User: What chemical problem does a nanobody face on this phospholipase A from Thiolapillus sp.?

Model: The site is mostly β-strand, with greasy and very small side chains lying among charged ones. A binder has to cover the nonpolar patches without burying charges that lack a partner. All structures and outcomes here are computed predictions, not assay results.

User: The target sequence, possibly one domain of the protein, is: MRFYNDFEFLGMRNVLNDIGIVHQSNGRSGSLSRSWNRVYARFVFESGNLAFAVQPWYRIRENKKNDDNPDIEDYLGNFEFQGAYRWGAHEFGLMFRNNLDFDVNRGAAQLDWSFPIHGRLRGYVQWFNGYGESLIDYNENVNSFGVGVKLTDWL

The starting nanobody, numbered sequentially along its chain, is: QVQLQESGGGLVQAGGSLRLSCAASGYGDIFYRMGWYRQAPGKEREFVAAIRLGGSATYADSVKGRFTISRDNAKNTVYLQMNSLKPEDTAVYYCAARSPFSPAKYYWGQGTQVTVSS

The predicted pose of the binder on its target:
């Protein structure tokens, strides 16, 4: 269910709200199988060249016999934060998760930077650190870098 | 899965008007930036107009003053009102969507043909 409003909070305009159910799985079998279901809410805010989104969720648990990944929330937590900032032709992105367990803290962060090179040619770099880079390896702590170039129109 | 469906294309005489629509469907993704690109035969795809979730719009110089982009967030639909059409506007018009939070990921529609006769 989606709705929007024109409502300011702490200098930020809440521009979209969404409530839904999501199923995520990797389609594999046996010890490689991963799946979970969530009821989520997503709140999107804007302020000038900044955009933020906060997406909390509640896991709909399976029976223990059918639960391929009973500890997935210990690694992925119960929310995701996203930020985006545009500075001229430069675009920056942030994703953040944290389990908010201050005894055994786990989380993830991703930083993105897209920049002009020449004409329609754009470069980008991405850095990911933490858990949940993929569903199969939700419980693996990784440190990943990506670089690339694209020939894209600005949107 | 995310789908973008364009409609409203067709044949129109120069000086006429058309209104394109693009309805976005899919789960888990909210399109914060939506827009239109076009591609004429033998030419590269070019930017036409974009609109953010909050309503801020950007236009290519070639269409400023003639085209107006708008959106209905409740329907997750974006519109392109094209007035004072010229034969040079003849192209396949593609709806595009992008999350500001994932700068490298674009979603595209199948396109809708706009033909402006002189």
């Amino acid at each position: 269910m989606r709705f929007y409003n024109d409502f300011e909070f702490l200098g930020m305009r809440n521009v979209l709200n969404d409530i839904g159910i999501v199923h995520q799985s990797n389609g594999r079998s046996g010890s490689l199988s991963r799946s979970w279901n969530r009821v989520y809410a997503r709140f999107v805010f804007e302020s000038g060249n900044l955009a933020f989104a906060v997406q909390p969720w509640y896991r709909i648990r399976e029976n223990k016999k059918n639960d391929d990944n009973p500890d997935i929330e210990d690694y992925l937590g119960n929310f995701e934060f996203q930020g985006a900032y545009r500075w001229g032709a430069h675009e920056f992105g942030l994703m953040f998760r944290n389990n908010l367990d201050f005894d055994v803290n786990r989380g993830a962060a991703q930083l993105d930077w897209s920049f002009p090179i020449h004409g329609r040619l754009r470069g980008y770099v991405q850095w990911f650190n933490g858990y949940g880079e993929s569903l199969i390896d939700y419980n693996e702590n990784v440190n990943s870098f990506g670089v690339g170039v694209k020939l894209t129109d600005w949107l | 899965q995310v789908q973008l469906q364009e409609s409203g294309g067709g044949l129109v005489q120069a000086g006429g008007s058309l209104r394109l629509s693009c309805a976005a469907s899919g789960y888990g993704d909210i399109f914060y930036r939506m827009g239109w690109y076009r591609q004429a035969p033998g030419k590269e795809r070019e930017f036409v107009a974009a609109i953010r979730l909050g309503g801020s719009a950007t236009y290519a110089d070639s269409v400023k003053g003639r085209f107006t982009i708008s959106r209905d967030n409740a329907k997750n639909t974006v519109y392109l009102q094209m007035n004072s059409l010229k034969p040079e506007d003849t192209a396949v018009y593609y709806c595009a969507a992008r999350s500001p939070f994932s700068p490298a990921k674009y979603y595209w529609g199948q396109g809708t043909q706009v033909t402006v006769s002189s």

How does it sit?

Model: In CDR3, the binder's F101 covers the target's A51 to A53 and Q82 to A84, while binder R98 forms a salt bridge with target E91. From CDR2, L53 rests against target V15 and L16.

User: Each step alters the best design so far. What do I30->P in CDR1 and P103->L in CDR3 do?

Model: They are predicted to improve binding and are carried forward. P30 meets target R2, where isoleucine had no lasting contact. P103 touched only target D112, whereas leucine also reaches E91, F92, W113, S114 and Y124, and its backbone hydrogen-bonds to K150. The longer side chain plausibly fills more surface, though either substitution could contribute.

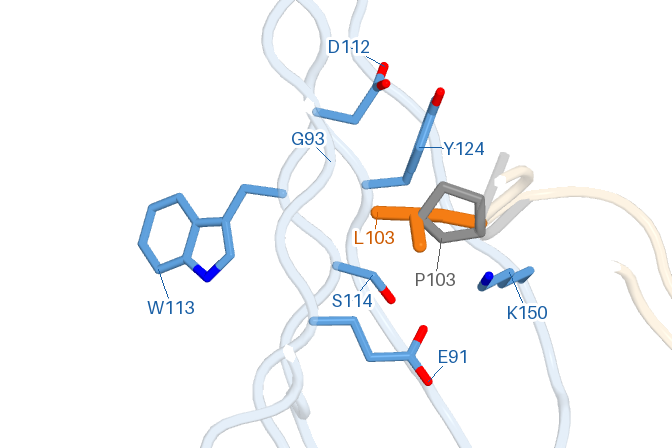
P103->L near target E91, D112 and Y124, with the old side chain gray, the new one orange and target residues blue. In every panel, a dashed line is a polar contact in that particular model; the description keeps to bonds found in a majority of the models.

User: What about S99->G and L103->R, both in CDR3?

Model: This pair is computed to be strongly unfavorable, with no reliable bound structure. S99 had no stable contact, but glycine may loosen the loop. Arginine might suit target E91 and D112, yet it brings charge and length to a spot that leucine filled snugly.

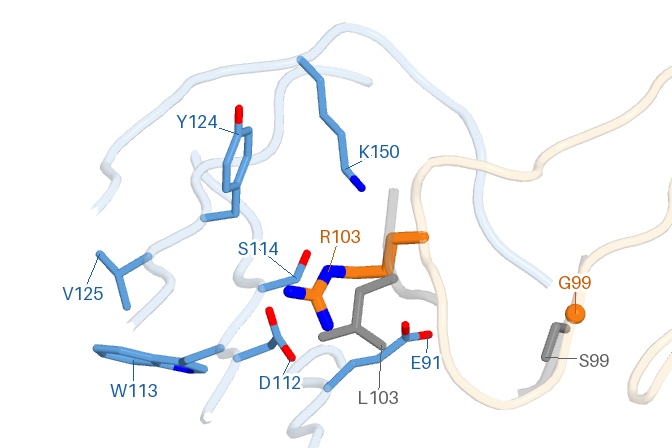
L103->R and S99->G, with target E91, D112 and Y124.

User: And A104->S with Y106->V, further along that loop?

Model: The step is computed to be favorable, so both stay. Like alanine, S104 lies against target Y124, and it takes over the backbone hydrogen bond to K150 from binder L103. V106 gives up tyrosine's contacts with target T152 and L155 and only grazes D153. Elsewhere, binder R45 gains a salt bridge to D153 and the G28 backbone bonds to target R2, suggesting that the nanobody settles a little differently.

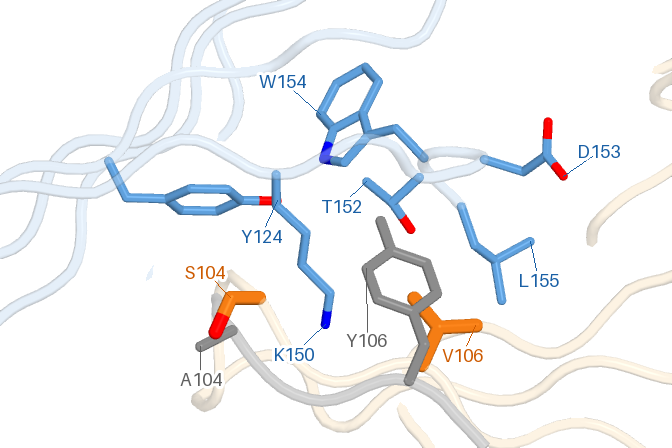
Y106->V and A104->S, with target Y124, K150 and L155.

User: How do S102->D and S104->L fare in CDR3?

Model: They are predicted to impair binding severely, and no trustworthy complex emerges. S102 had no regular partner, while S104 sat against target Y124 and K150. Leucine may crowd that spot, but the added charge cannot be ruled out.

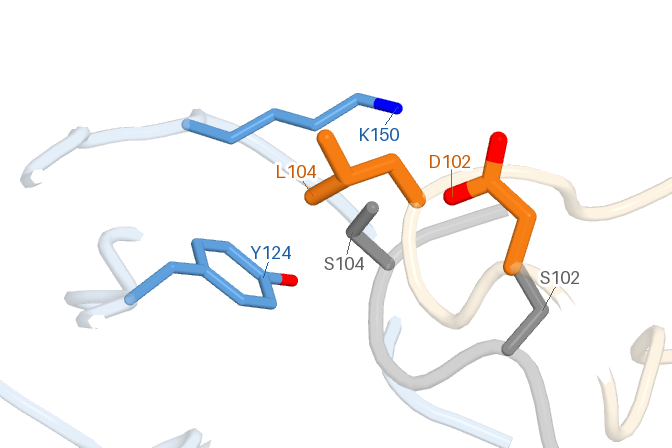
S104->L and S102->D laid onto the earlier design's pose, with target Y124 and K150.

User: Suppose we take G35->V in CDR1 and F101->Y in CDR3.

Model: That is computed to be unfavorable, and the binder docks differently. V35 loses glycine's faint contact with target L155. Y101 leaves the alanine-rich patch and hydrogen-bonds with target R2, D18 and R42. Its hydroxyl may be poorly accommodated on the nonpolar patch, although valine could also drive the shift.

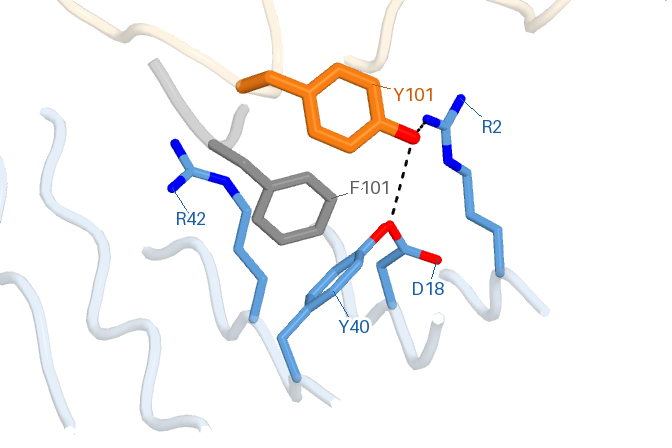
F101->Y, with the old binder laid onto the new pose, near target R2, D18 and R42.

User: What happens with G28->E in CDR1 and A50->L in CDR2?

Model: Together they are predicted to impair binding. E28 keeps the backbone bond to target R2 without adding a salt bridge. L50 presses on target L155, which alanine only brushed, while binder L103 loses target S114. These small changes do not clearly explain the result.

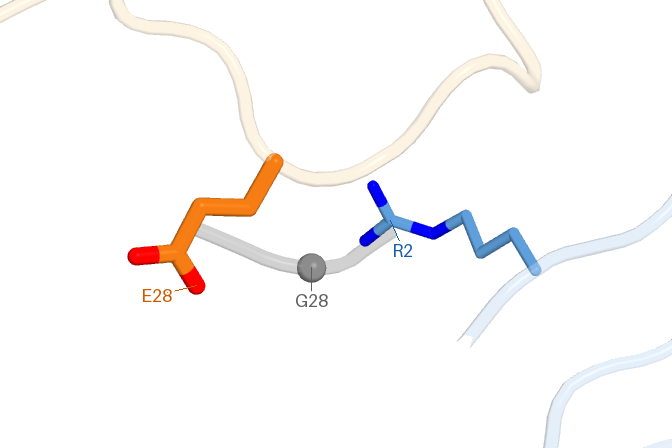
G28->E beside target R2.

User: Consider R33->F in CDR1 with S104->D in CDR3.

Model: The combination is computed to be highly unfavorable and yields no dependable structure. R33 lay against target R86 and L155, so phenylalanine would remove a like-charge pairing, but its rigid ring may fit badly. Aspartate might also be costly to bury against target Y124, even with K150 nearby.

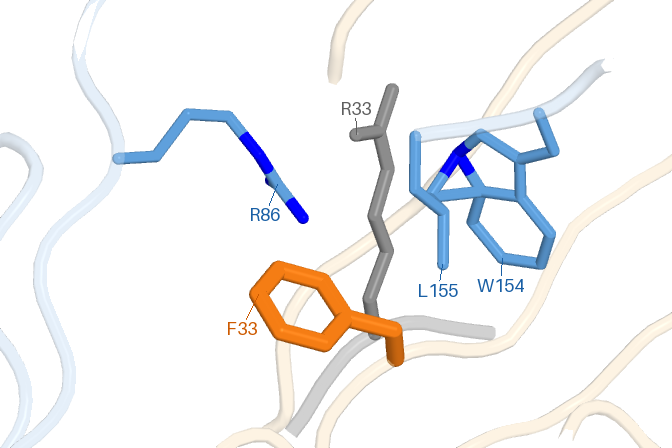
R33->F near target R86, W154 and L155.

User: And R98->Y with S104->M, within CDR3?

Model: These are predicted to impair binding greatly, leaving the placement uncertain. Tyrosine cannot reproduce R98's salt bridge to target E91 and may lose its hydrogen bond to the L155 backbone. Methionine also needs more room than serine beside target Y124.

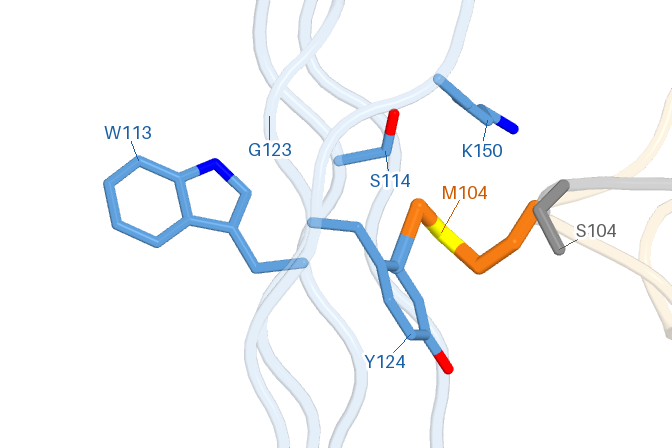
S104->M near target Y124 and K150.

User: How about G28->L in CDR1 and L103->V in CDR3?

Model: This step is computed to be very unfavorable. L28 retains the backbone bond to target R2. The shorter V103 loses target E91, F92, D112 and W113, sitting by S114 and Y124 and taking the K150 bond from binder S104. Binder R45's salt bridge to D153 also disappears. Reduced reach at 103 is a plausible cause.

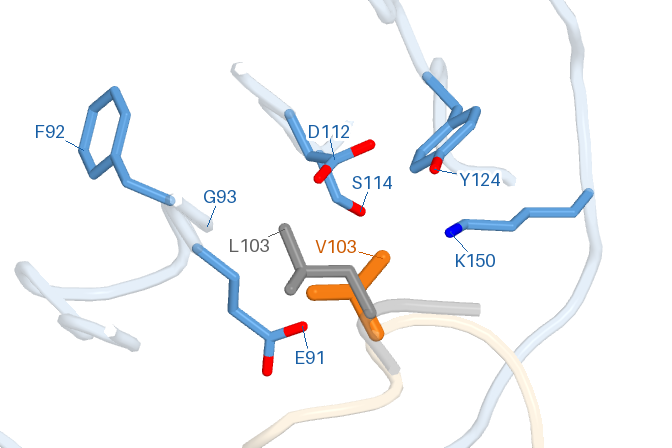
L103->V among target E91, F92, D112 and Y124.

User: What comes of R52->K in CDR2 and P100->L in CDR3?

Model: They are predicted to improve binding and join the best design so far. Lysine preserves arginine's hydrogen bond to the backbone of target G48. L100 rests on target A51 and A84, which proline scarcely reached, and takes A51 over from binder F101. Covering those methyl groups may outweigh the loss of binder G54's bond to target E46.

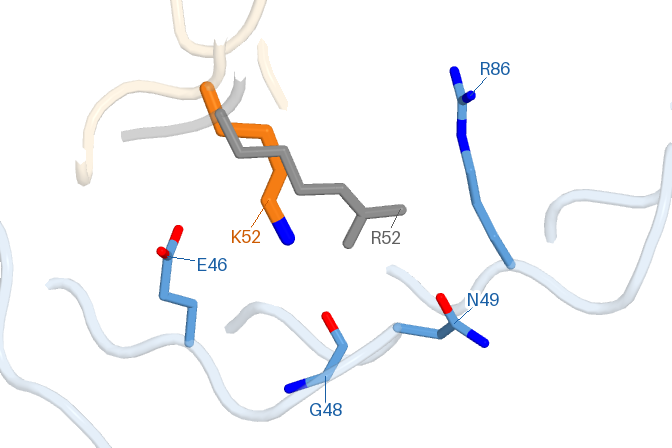
R52->K near target E46, G48 and R86.

User: What if G28->D in CDR1 accompanies S104->L in CDR3?

Model: The pair is computed to be unfavorable. Both keep their backbone bonds, D28 to target R2 and L104 to K150. Leucine still meets Y124 but loses serine's close fit against K150. Binder Y32 also loses its hydrogen bond to target E46, and L100 leaves A84, so the changes may nudge both loops.

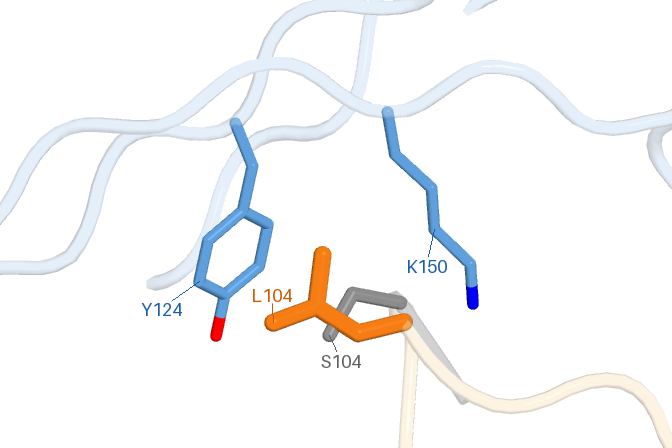
S104->L beside target Y124 and K150.

User: And S102->D with K105->T in CDR3?

Model: This step is predicted to improve binding, and both are retained. D102 now brushes target W154, and T105 lightly meets W154 as well as K150, which lysine skimmed. Binder R98 and V106 gain contact with W154, and L103 trades S114 for Y124. Less positive charge near target K150 may help the loop settle. Evidently D102 is tolerated here, unlike in its earlier pairing with L104.

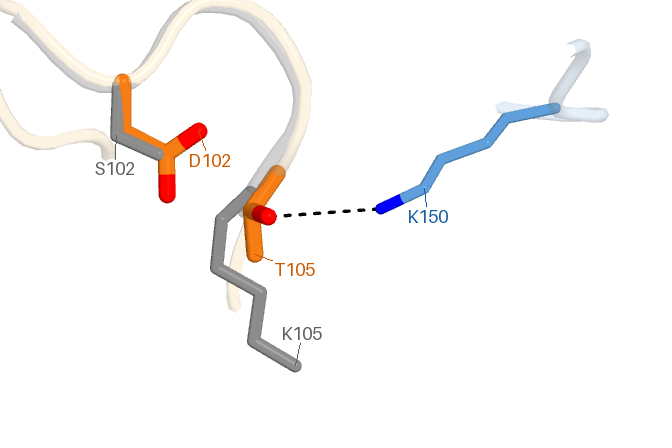
K105->T and S102->D, with target K150.

User: What about G28->D in CDR1 with G54->S in CDR2?

Model: They are computed to be unfavorable. D28 again makes just the backbone bond to target R2. S54 exchanges glycine's bond to target R13 for bonds to E46, while binder Y32 loses E46 and R98 loses W154. The new hydrogen bonds seem to come at the expense of existing ones.

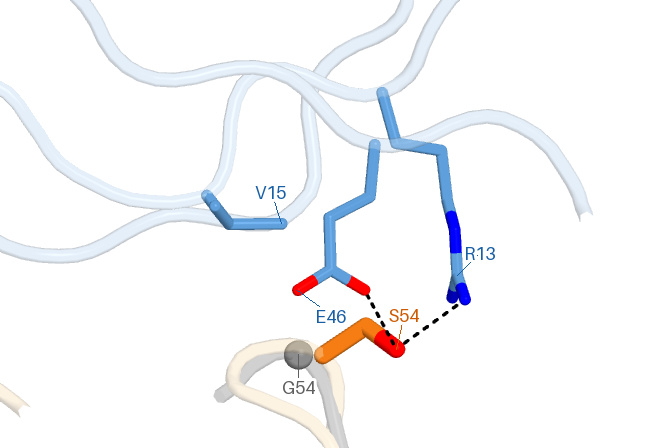
G54->S near target R13, V15 and E46.

User: How do R33->Q in CDR1 and F101->Y in CDR3 do together?

Model: They are predicted to impair binding. Q33 removes the like charge near target R86, but trades contact with R86 and L155 for W154, and binder R98 loses L155 too. Y101 hydrogen-bonds to target Q55 and keeps Q82, while leaving F52, A53, G83 and A84. Again the hydroxyl may draw the ring off its patch.

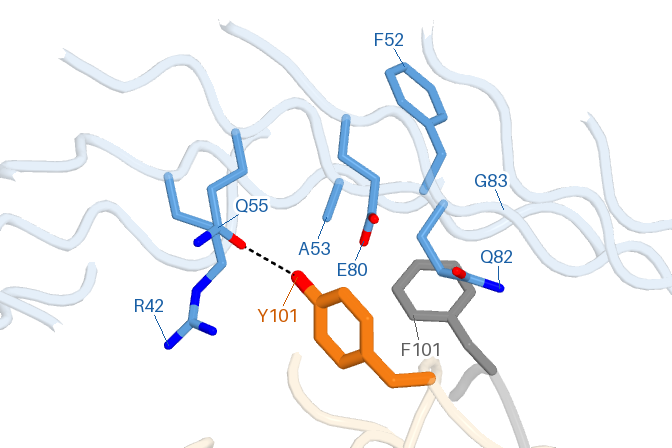
F101->Y near target A53, Q55 and Q82.

User: And F101->N with L103->M in CDR3?

Model: That pairing is computed to be unfavorable. N101 offers a hydrogen bond to target Q82 in place of the ring's broad coverage. M103 keeps target E91, F92 and D112, swapping Y124 for A84 and G93. Since methionine remains well seated, losing the ring is the likelier cause.

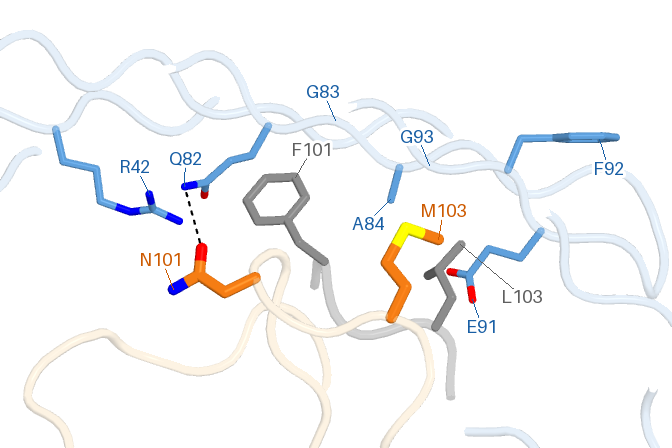
L103->M and F101->N, with target Q82, A84 and E91.

User: What follows from G35->I in CDR1 and S104->A in CDR3?

Model: The substitutions are predicted to impair binding. A104 keeps serine's contacts with target Y124 and K150. I35 leans on target L155, which glycine hardly met, but binder R33 loses L155 and R98 loses W154. Added bulk may disturb how the target's tail sits.

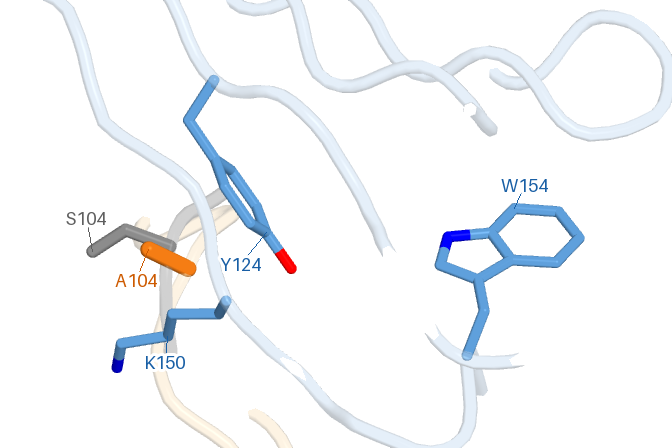
S104->A near target Y124, K150 and W154.

User: What about L53->K in CDR2 with T105->V in CDR3?

Model: The result is computed to be strongly unfavorable, with no convincing bound arrangement. T105 only skimmed target K150 and W154, and valine is similar in size. Lysine is more suspect, as it puts a charge where leucine covered the nonpolar target V15 and L16.

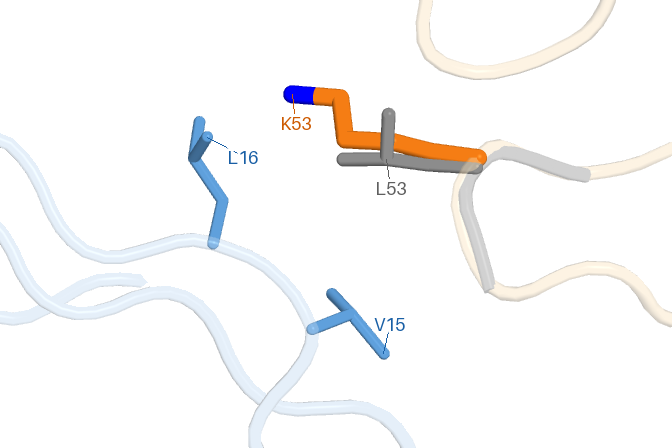
L53->K laid onto the earlier design's pose, with target V15 and L16.

User: And P30->Y with R33->H in CDR1?

Model: These are predicted to impair binding sharply. Y30 keeps target R2, exchanges Y4 for L16 and hydrogen-bonds to D18. H33 loses L155 and scarcely reaches R86. Binder G28 and Y32 lose their bonds to target R2 and E46, suggesting that CDR1 is displaced.

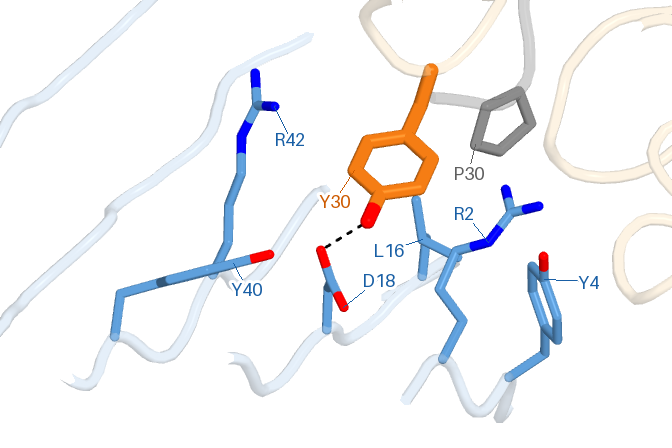
P30->Y near target R2, Y4, L16 and D18.

User: Which design is best overall?

Model: It carries I30->P, R52->K, P100->L, S102->D, P103->L, A104->S, K105->T and Y106->V. It is predicted to bind far better than the start, with a confidently modelled interface.

Its sequence is: QVQLQESGGGLVQAGGSLRLSCAASGYGDPFYRMGWYRQAPGKEREFVAAIKLGGSATYADSVKGRFTISRDNAKNTVYLQMNSLKPEDTAVYYCAARSLFDLSTVYWGQGTQVTVSS

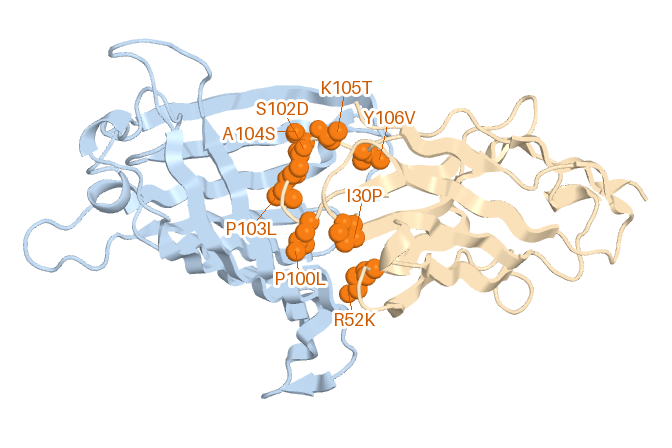
The final complex, with the target pale blue, the binder pale orange and side chains that differ from the start as orange spheres.

User: So what does this target want from a binder?

Model: Every step paired substitutions, so individual preferences are inferences. The predictions favor nonpolar side chains on the strands: binder F101 over target F52, A53 and Q82 to A84, L100 on A51, L103 between E91, F92, D112 and Y124, and L53 on V15 and L16. Compact P30 suits target R2 and Y4, and small S104 suits Y124 and K150.

Around these, they favor binder R98 pairing with target E91, R45 with D153, Y32 with E46 and K52 with the G48 backbone. R33 stays despite its neighboring like charge, and D102, T105 and V106 sit near target W154.

They weigh against polar groups at binder position 101, charge at 53, a charged or shorter side chain at 103, bulk at 104, and replacing the glycines at 28, 35 and 54. A new hydrogen bond seems a poor trade when it costs an existing close fit.